# Shaping a nanobody against an archaeal DUF424 protein

Target, a DUF424 domain-containing protein: MSLIAKVHKKDNHTIVAVCDKALFGKLLEENDKRLDLRGDFFNGDERLVSEVGDLIRNADGVNLVGSEAVKLGVEEGVIVDDNIRKIADVPYAQAVLLHD

Starting nanobody: EVKLVESGGGLVQPGGSLRLSCAASGGFFSLSDMGWYRQTPGKQRDLVADITPDGDTNYGDSVKGRFTISRDNTKNTVYLQMNSLKPEDTAVYYCARGLFYRVTGSAEEYAYWGQGTQVTVSS

Folding the sequences together gives this model.
Amino acid sequence: MSLIAKVHKKDNHTIVAVCDKALFGKLLEENDKRLDLRGDFFNGDERLVSEVGDLIRNADGVNLVGSEAVKLGVEEGVIVDDNIRKIADVPYAQAVLLHD
Amino acid sequence: EVKLVESGGGLVQPGGSLRLSCAASGGFFSLSDMGWYRQTPGKQRDLVADITPDGDTNYGDSVKGRFTISRDNTKNTVYLQMNSLKPEDTAVYYCARGLFYRVTGSAEEYAYWGQGTQVTVSS
Repeated sequence: MSLIAKVHKKDNHTIVAVCDKALFGKLLEENDKRLDLRGDFFNGDERLVSEVGDLIRNADGVNLVGSEAVKLGVEEGVIVDDNIRKIADVPYAQAVLLHD
Repeated sequence: EVKLVESGGGLVQPGGSLRLSCAASGGFFSLSDMGWYRQTPGKQRDLVADITPDGDTNYGDSVKGRFTISRDNTKNTVYLQMNSLKPEDTAVYYCARGLFYRVTGSAEEYAYWGQGTQVTVSS
């Protein structure tokens, strides 16, 4: 299984944006809410799940979209169930990660 | 630390114009969704406009065609140009900032809020 992951680095901080490959390039809409996966924020590289796991564990923050991305986030301990929301039946989550 | 400071509010006559500014501090401005919301006493905050890092905009129905949101990522600032102001536009206007680019259109999705600036439209 593979995911699309984009690493954003600024000022010694790392944000990792991850979406399921099947969702890449879509616009998700529900009522007034919109999540646009066509933009640069999610326009990363296809990577193996194990590689993405390493990326999100070492990030300062994560934004995860899709069942597979969110499942990985939970498995790696970077998000918890309370972080998970849905749009158009697609789960998403984001978190700022603790670091010293 | 993320801080948002609104400015540009005030008293204006019906039909007038105002331009609100929101100066943001803290990293990742260029990766954050930004928005303007407004609130009258006893009511929830209503979407006025929001804008993604890529420049895509969304507006509340009551302000479409009259208000324009824009952003300047080099100045970490978001703007709201308000034209053809009406008495029902009277409210406290809040700048809002997301953590990272994701879901827009709903106040619950924004993590950081400014203190607000009062806009009063009255003859």

The site spans several target strands and nearby loops. It offers hydrophobic side chains (I15, L35, F41, Y92, V96), polar N63 and Q94, and charged residues including K33, R34 and R85. The nanobody approaches mainly through CDR3, supported by CDR1 and CDR2. Numbering is sequential along each chain, not by an antibody scheme.

All structures and binding effects here are computed predictions, not measurements. Each candidate makes swaps in the template, the best binder so far, and is compared with it.

## Candidate 1

Does R to N at position 102 confer improved recognition of the target?

Result: Yes, predicted recognition improves. Binder R102 sits near the target's R85, positive against positive, whereas neutral N102 only brushes target R34, L35 and Q94. Relief of repulsion is the likely benefit, and binder Y101 also settles against target L35. N102 enters the template.

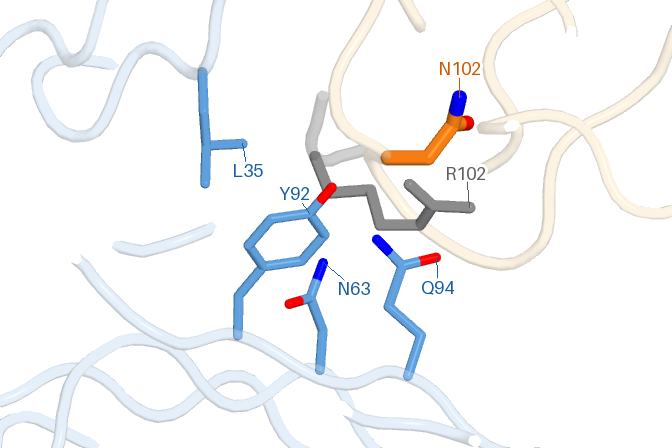
R to N at position 102 near target L35, Y92 and Q94, with the old side chain gray, the new one orange and target residues blue. In every panel, a dashed line is a polar contact in that particular model; the text follows the consensus of the predictions, so the two can differ.

## Candidate 2

With V to P at position 103 and E to D at position 109, does the variant bind more tightly than the template?

Result: No, it is predicted to bind less tightly. Binder V103 nestles among target K33, L35, I87 and Y92; proline keeps only L35 and Y92. Binder D109 still hydrogen-bonds to target Y92 but lacks glutamate's salt bridges to K33 and R85. Either loss could matter.

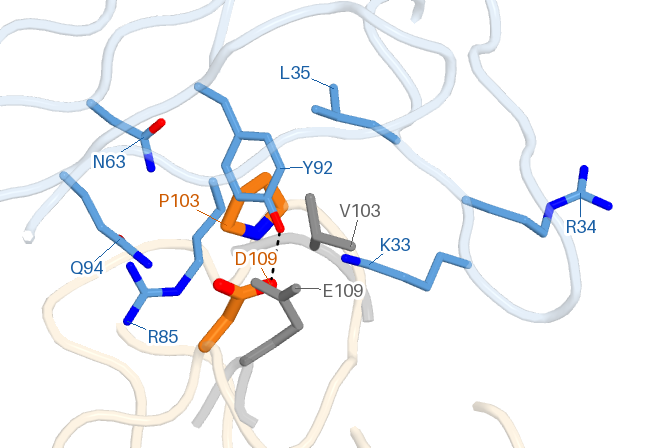
V to P at position 103 and E to D at position 109, with target K33, L35, R85 and Y92.

## Candidate 3

Do Y to P at position 101 and E to S at position 108 make this binder stickier?

Result: No, less sticky in the model. Proline keeps tyrosine's contacts with target F41 and N63 but gives up L35, F42 and the hydrogen bond to D36's backbone. Binder S108 cannot replace glutamate's salt bridge to target K33, and binder E109 loses its bridge there too.

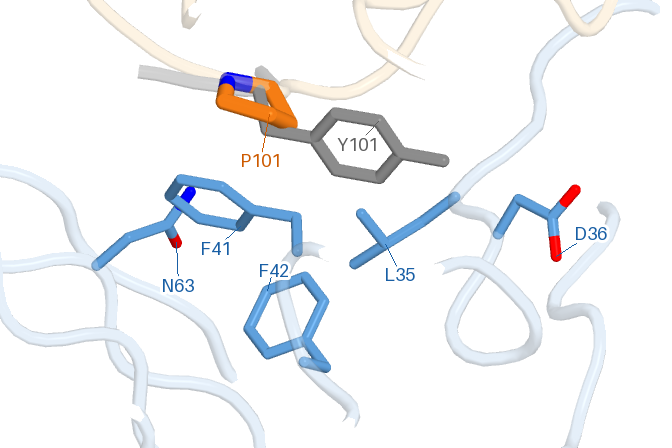
Y to P at position 101, with target L35, D36, F41 and F42.

## Candidate 4

How is the thermodynamic favourability of binding affected by D to N at position 33 and E to D at position 109?

Result: It is predicted to go up. Binder residue 33 makes no lasting target contact in either form. The shorter D109 loses target K33 but keeps its R85 salt bridge and Y92 hydrogen bond, and now rests against Y92. Binder F100 and T104 gain hydrogen bonds to target Q94 and R34, respectively. Neither swap can be credited alone; both are carried forward.

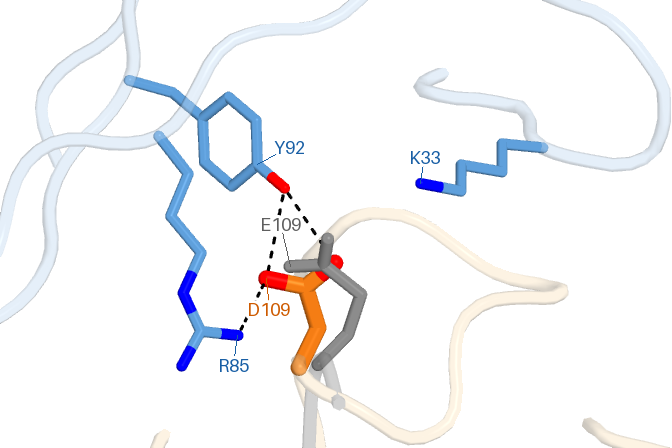
E to D at position 109, with target K33, R85 and Y92.

## Candidate 5

Is binding enhanced by D to E at position 54 and N to R at position 102?

Result: No, predicted binding is greatly diminished. Binder E54 gains a hydrogen bond to target F41's backbone. However, R102 loses asparagine's packing against target Y92 and Q94, and binder F100 loses its backbone bond to Q94. Arginine may fit poorly here, consistent with candidate 1.

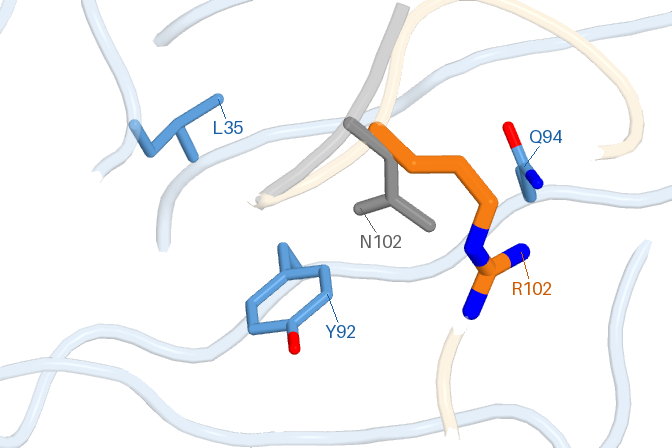
N to R at position 102, with target L35, Y92 and Q94.

## Candidate 6

Is binding impaired by V to S at position 103 and D to E at position 109?

Result: Yes, modelled binding is severely impaired. Small, polar serine keeps target L35 but loses valine's contacts with K33, I87 and Y92. Binder E109 retains aspartate's partners and adds a salt bridge to target K33, so lost hydrophobic packing at 103 is the likelier cause.

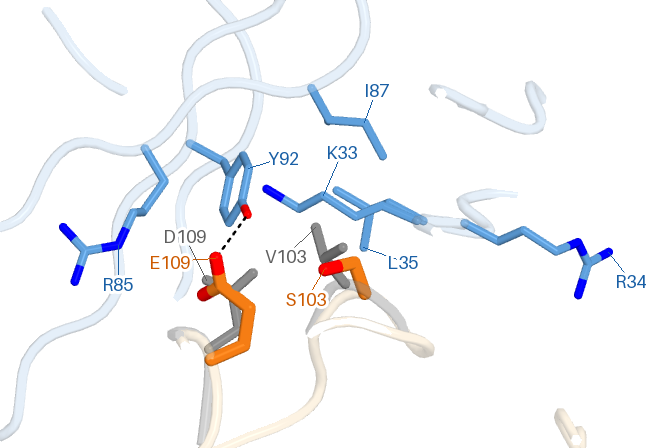
V to S at position 103 and D to E at position 109, with target K33, L35, R85, I87 and Y92.

## Candidate 7

Do D to V at position 54 and D to V at position 109 improve recognition of the target?

Result: No, predicted recognition worsens sharply. Binder D54 only grazes target D40 in this template, so it has little contact to lose. At 109, valine can form neither the salt bridge to target R85 nor the hydrogen bond to Y92, suggesting that the carboxylate matters there.

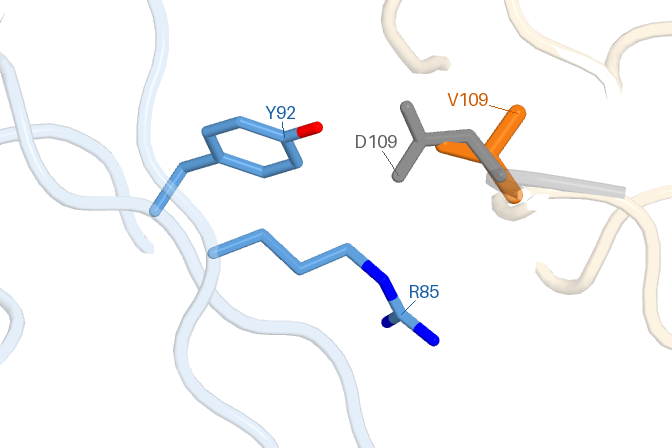
D to V at position 109, with target R85 and Y92.

## Candidate 8

With Y to F at position 101 and N to S at position 102, does the variant bind more tightly than the template?

Result: Yes, tighter binding is predicted. Lacking tyrosine's hydroxyl, binder F101 gives up the bond to target D36's backbone. It keeps target F41, F42 and N63 while adding L35 packing and a backbone bond to Q94. Binder S102 trades asparagine's packing for a hydrogen bond to target Q94. The pair may seat the loop more snugly, and both join the template.

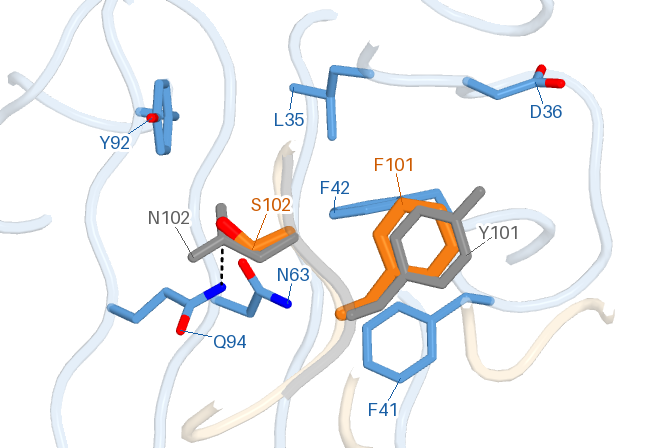
Y to F at position 101 and N to S at position 102, with target L35, F41, F42 and Q94.

## Candidate 9

Do P to N at position 53 and G to L at position 105 make this binder stickier?

Result: No, it is predicted to be far less sticky. Binder P53 leans on target F41, and G105 skims target D32 and K33; neither replacement holds a contact. Binder L31 also loses target H8 and F41. Proline and glycine both shape loops, so altered backbone geometry may be responsible.

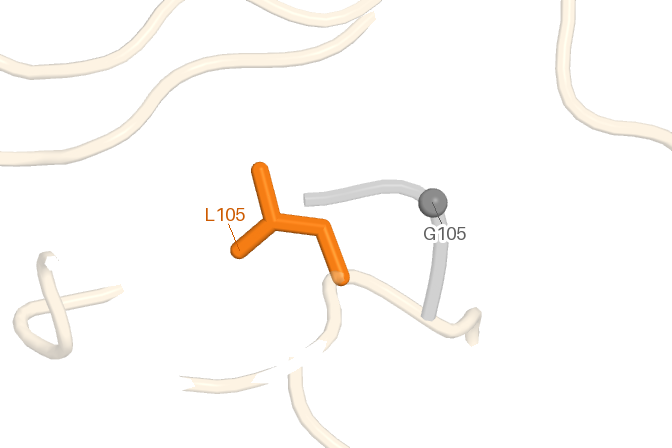
G to L at position 105, with the old binder laid onto the new pose and no target residue close enough to draw.

## Candidate 10

How do G to D at position 105 and D to E at position 109 affect the favourability of binding?

Result: Computed favourability is about the same. Binder D105 presses against target D32, where like charges may offset the added contact. E109 preserves aspartate's links to target R85 and Y92, suggesting that either acid can serve. The template stays.

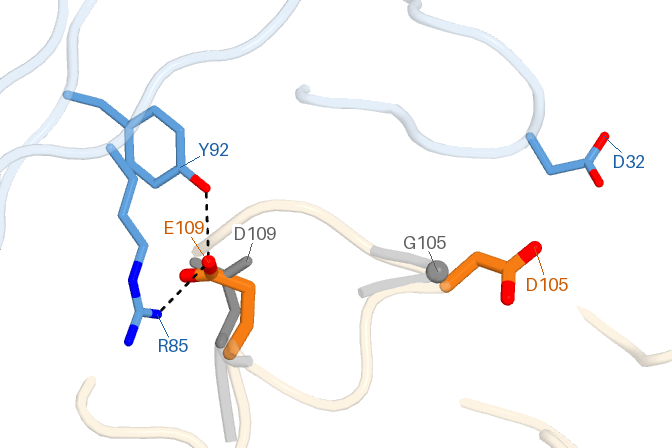
G to D at position 105 and D to E at position 109, with target D32, R85 and Y92.

## Candidate 11

Is binding enhanced by P to W at position 53?

Result: No, predicted binding is essentially unaltered. Tryptophan keeps proline's contact with target F41 and also reaches H8 and D40. Meanwhile, binder D54 loses its contacts with target G39 and D40, so gains and losses may cancel. The template keeps proline.

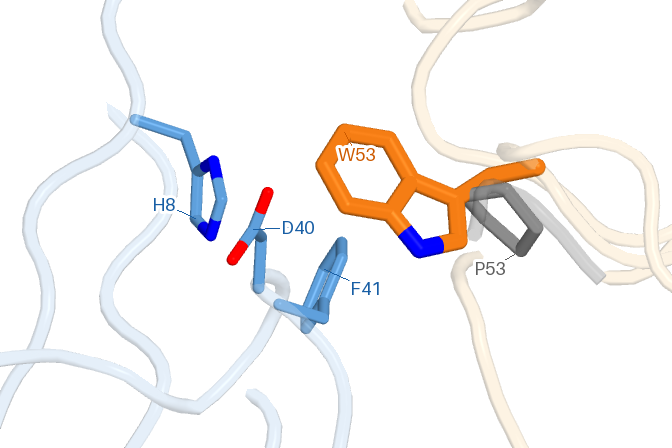
P to W at position 53, with target H8, D40 and F41.

## Candidate 12

Is binding impaired by F to V at position 100 and T to R at position 104?

Result: Yes, a large impairment is predicted. Binder F100 spans target I15, G61, Q94 and V96. The smaller valine touches I15, F41 and N63 and lacks the backbone bond to Q94. Binder R104 keeps the backbone pairing with target R34 but loses threonine's additional hydrogen bond. Both swaps may contribute.

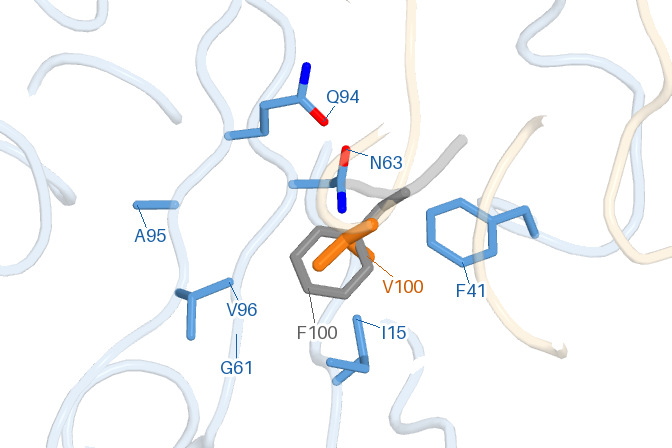
F to V at position 100, with target I15, G61, Q94 and V96.

## Candidate 13

Do P to F at position 53 and T to E at position 104 confer improved recognition?

Result: No, modelled recognition is far worse. Binder F53 touches target F41, as proline does. E104 exchanges threonine's additional hydrogen bond for packing and a salt bridge with target R34, while binder D54 loses target G39 and D40. These contacts do not explain so large a drop.

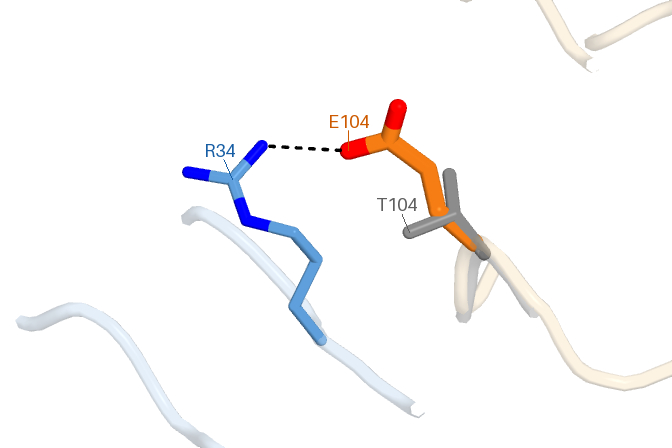
T to E at position 104, with target R34.

## Candidate 14

With F to N at position 100 and T to E at position 104, does the variant bind more tightly than the template?

Result: No, it is expected to bind less tightly. Binder N100 hydrogen-bonds to target N63 but abandons phenylalanine's contacts with G61, Q94 and V96. Binder E104 and D56 form salt bridges to target R34. The new polar contacts apparently cannot make up for the lost ring and threonine hydroxyl.

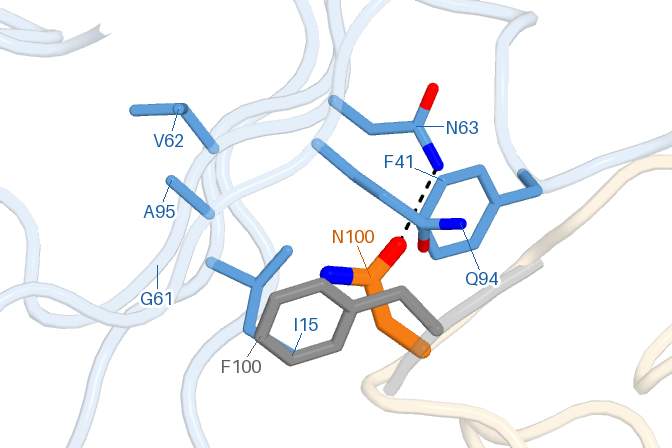
F to N at position 100, with target I15, F41, N63 and Q94.

## Candidate 15

Do F to L at position 28 and S to T at position 106 make this binder stickier?

Result: No, it is predicted to be about equally sticky. Binder L28 keeps phenylalanine's contacts with target H13 and I15 and adds K10 and D11. T106 lies against target K33, as serine does. Both swaps conserve side-chain character, which may explain the tolerance. Neither is kept.

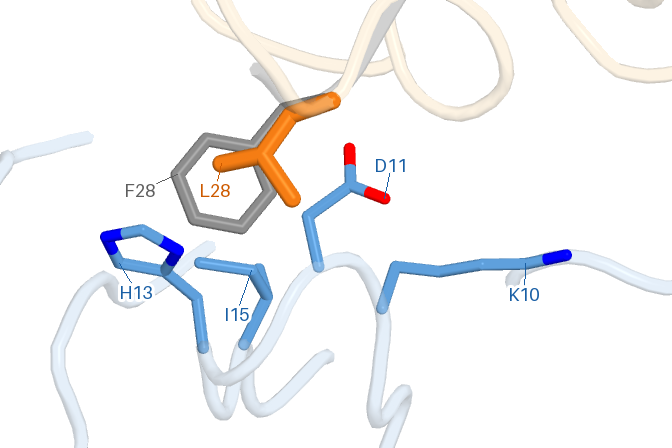
F to L at position 28, with target K10, D11, H13 and I15.

## Candidate 16

How is the favourability of binding affected by N to W at position 58?

Result: It is essentially unaffected in the model. Binder N58 scarcely reaches target D32, while tryptophan lies against target R34. That contact may be too peripheral to help, and the template is unchanged.

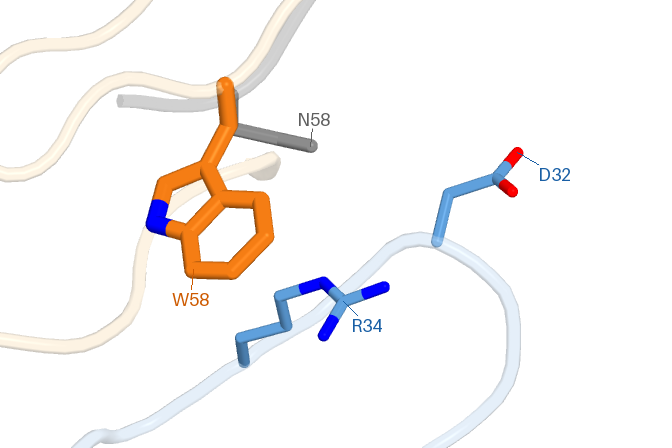
N to W at position 58, with target D32 and R34.

## Candidate 17

Is binding enhanced by D to N at position 54 and F to I at position 101?

Result: No, predicted binding is diminished. Binder N54 loses aspartate's hydrogen bonds to the backbone of target D40 and F41. I101 keeps its backbone bonds and target F41 but misses L35 and F42. As with proline in candidate 3, a smaller side chain seems unable to cover this patch, although either swap could be responsible.

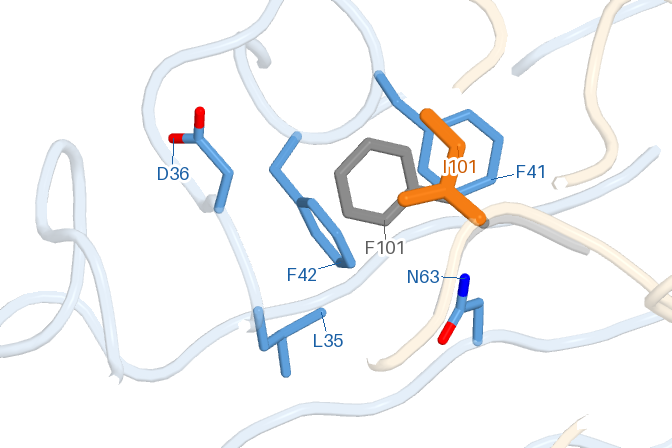
F to I at position 101, with target L35, F41, F42 and N63.

## The best design

Candidate 8 is the overall best, with predicted binding far better than the start. It carries D to N at position 33, Y to F at position 101, R to S at position 102 (by way of N) and E to D at position 109.

Final sequence: EVKLVESGGGLVQPGGSLRLSCAASGGFFSLSNMGWYRQTPGKQRDLVADITPDGDTNYGDSVKGRFTISRDNTKNTVYLQMNSLKPEDTAVYYCARGLFFSVTGSAEDYAYWGQGTQVTVSS

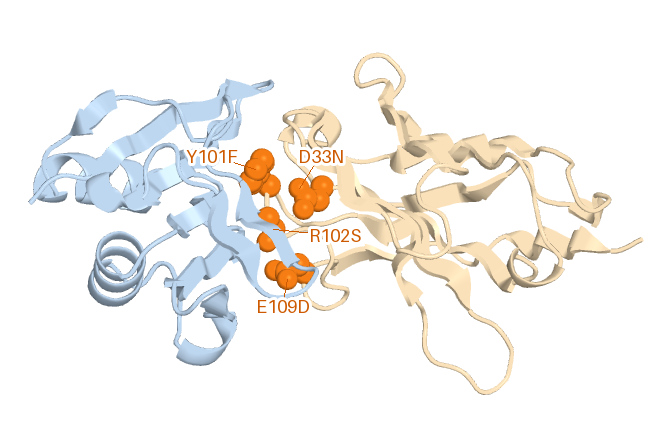
The final complex, with the target pale blue, the binder pale orange and side chains that differ from the start as orange spheres.

## What this target wants

The predictions favour a CDR3 that combines hydrophobic packing with backbone hydrogen bonds to target R34, N63 and Q94. Binder positions 100 and 101 do best with aromatic rings: F100 against target I15 and V96, and F101 against target L35, F41 and F42. Valine suits binder position 103, among target L35, I87 and Y92.

Around this core, they favour a small, neutral, polar residue at binder position 102, threonine at 104, and an acid at 109 to engage target R85 and Y92. Binder L31, P53 and D54 lend support around target F41.

The models argue against arginine at 102. They also disfavour shrinking the rings, replacing V103 or T104, and removing the acid at 109, though that evidence comes from paired swaps. Extra contacts at binder positions 28, 53 and 58 bring no predicted gain, so preserving the fit of CDR3 comes first.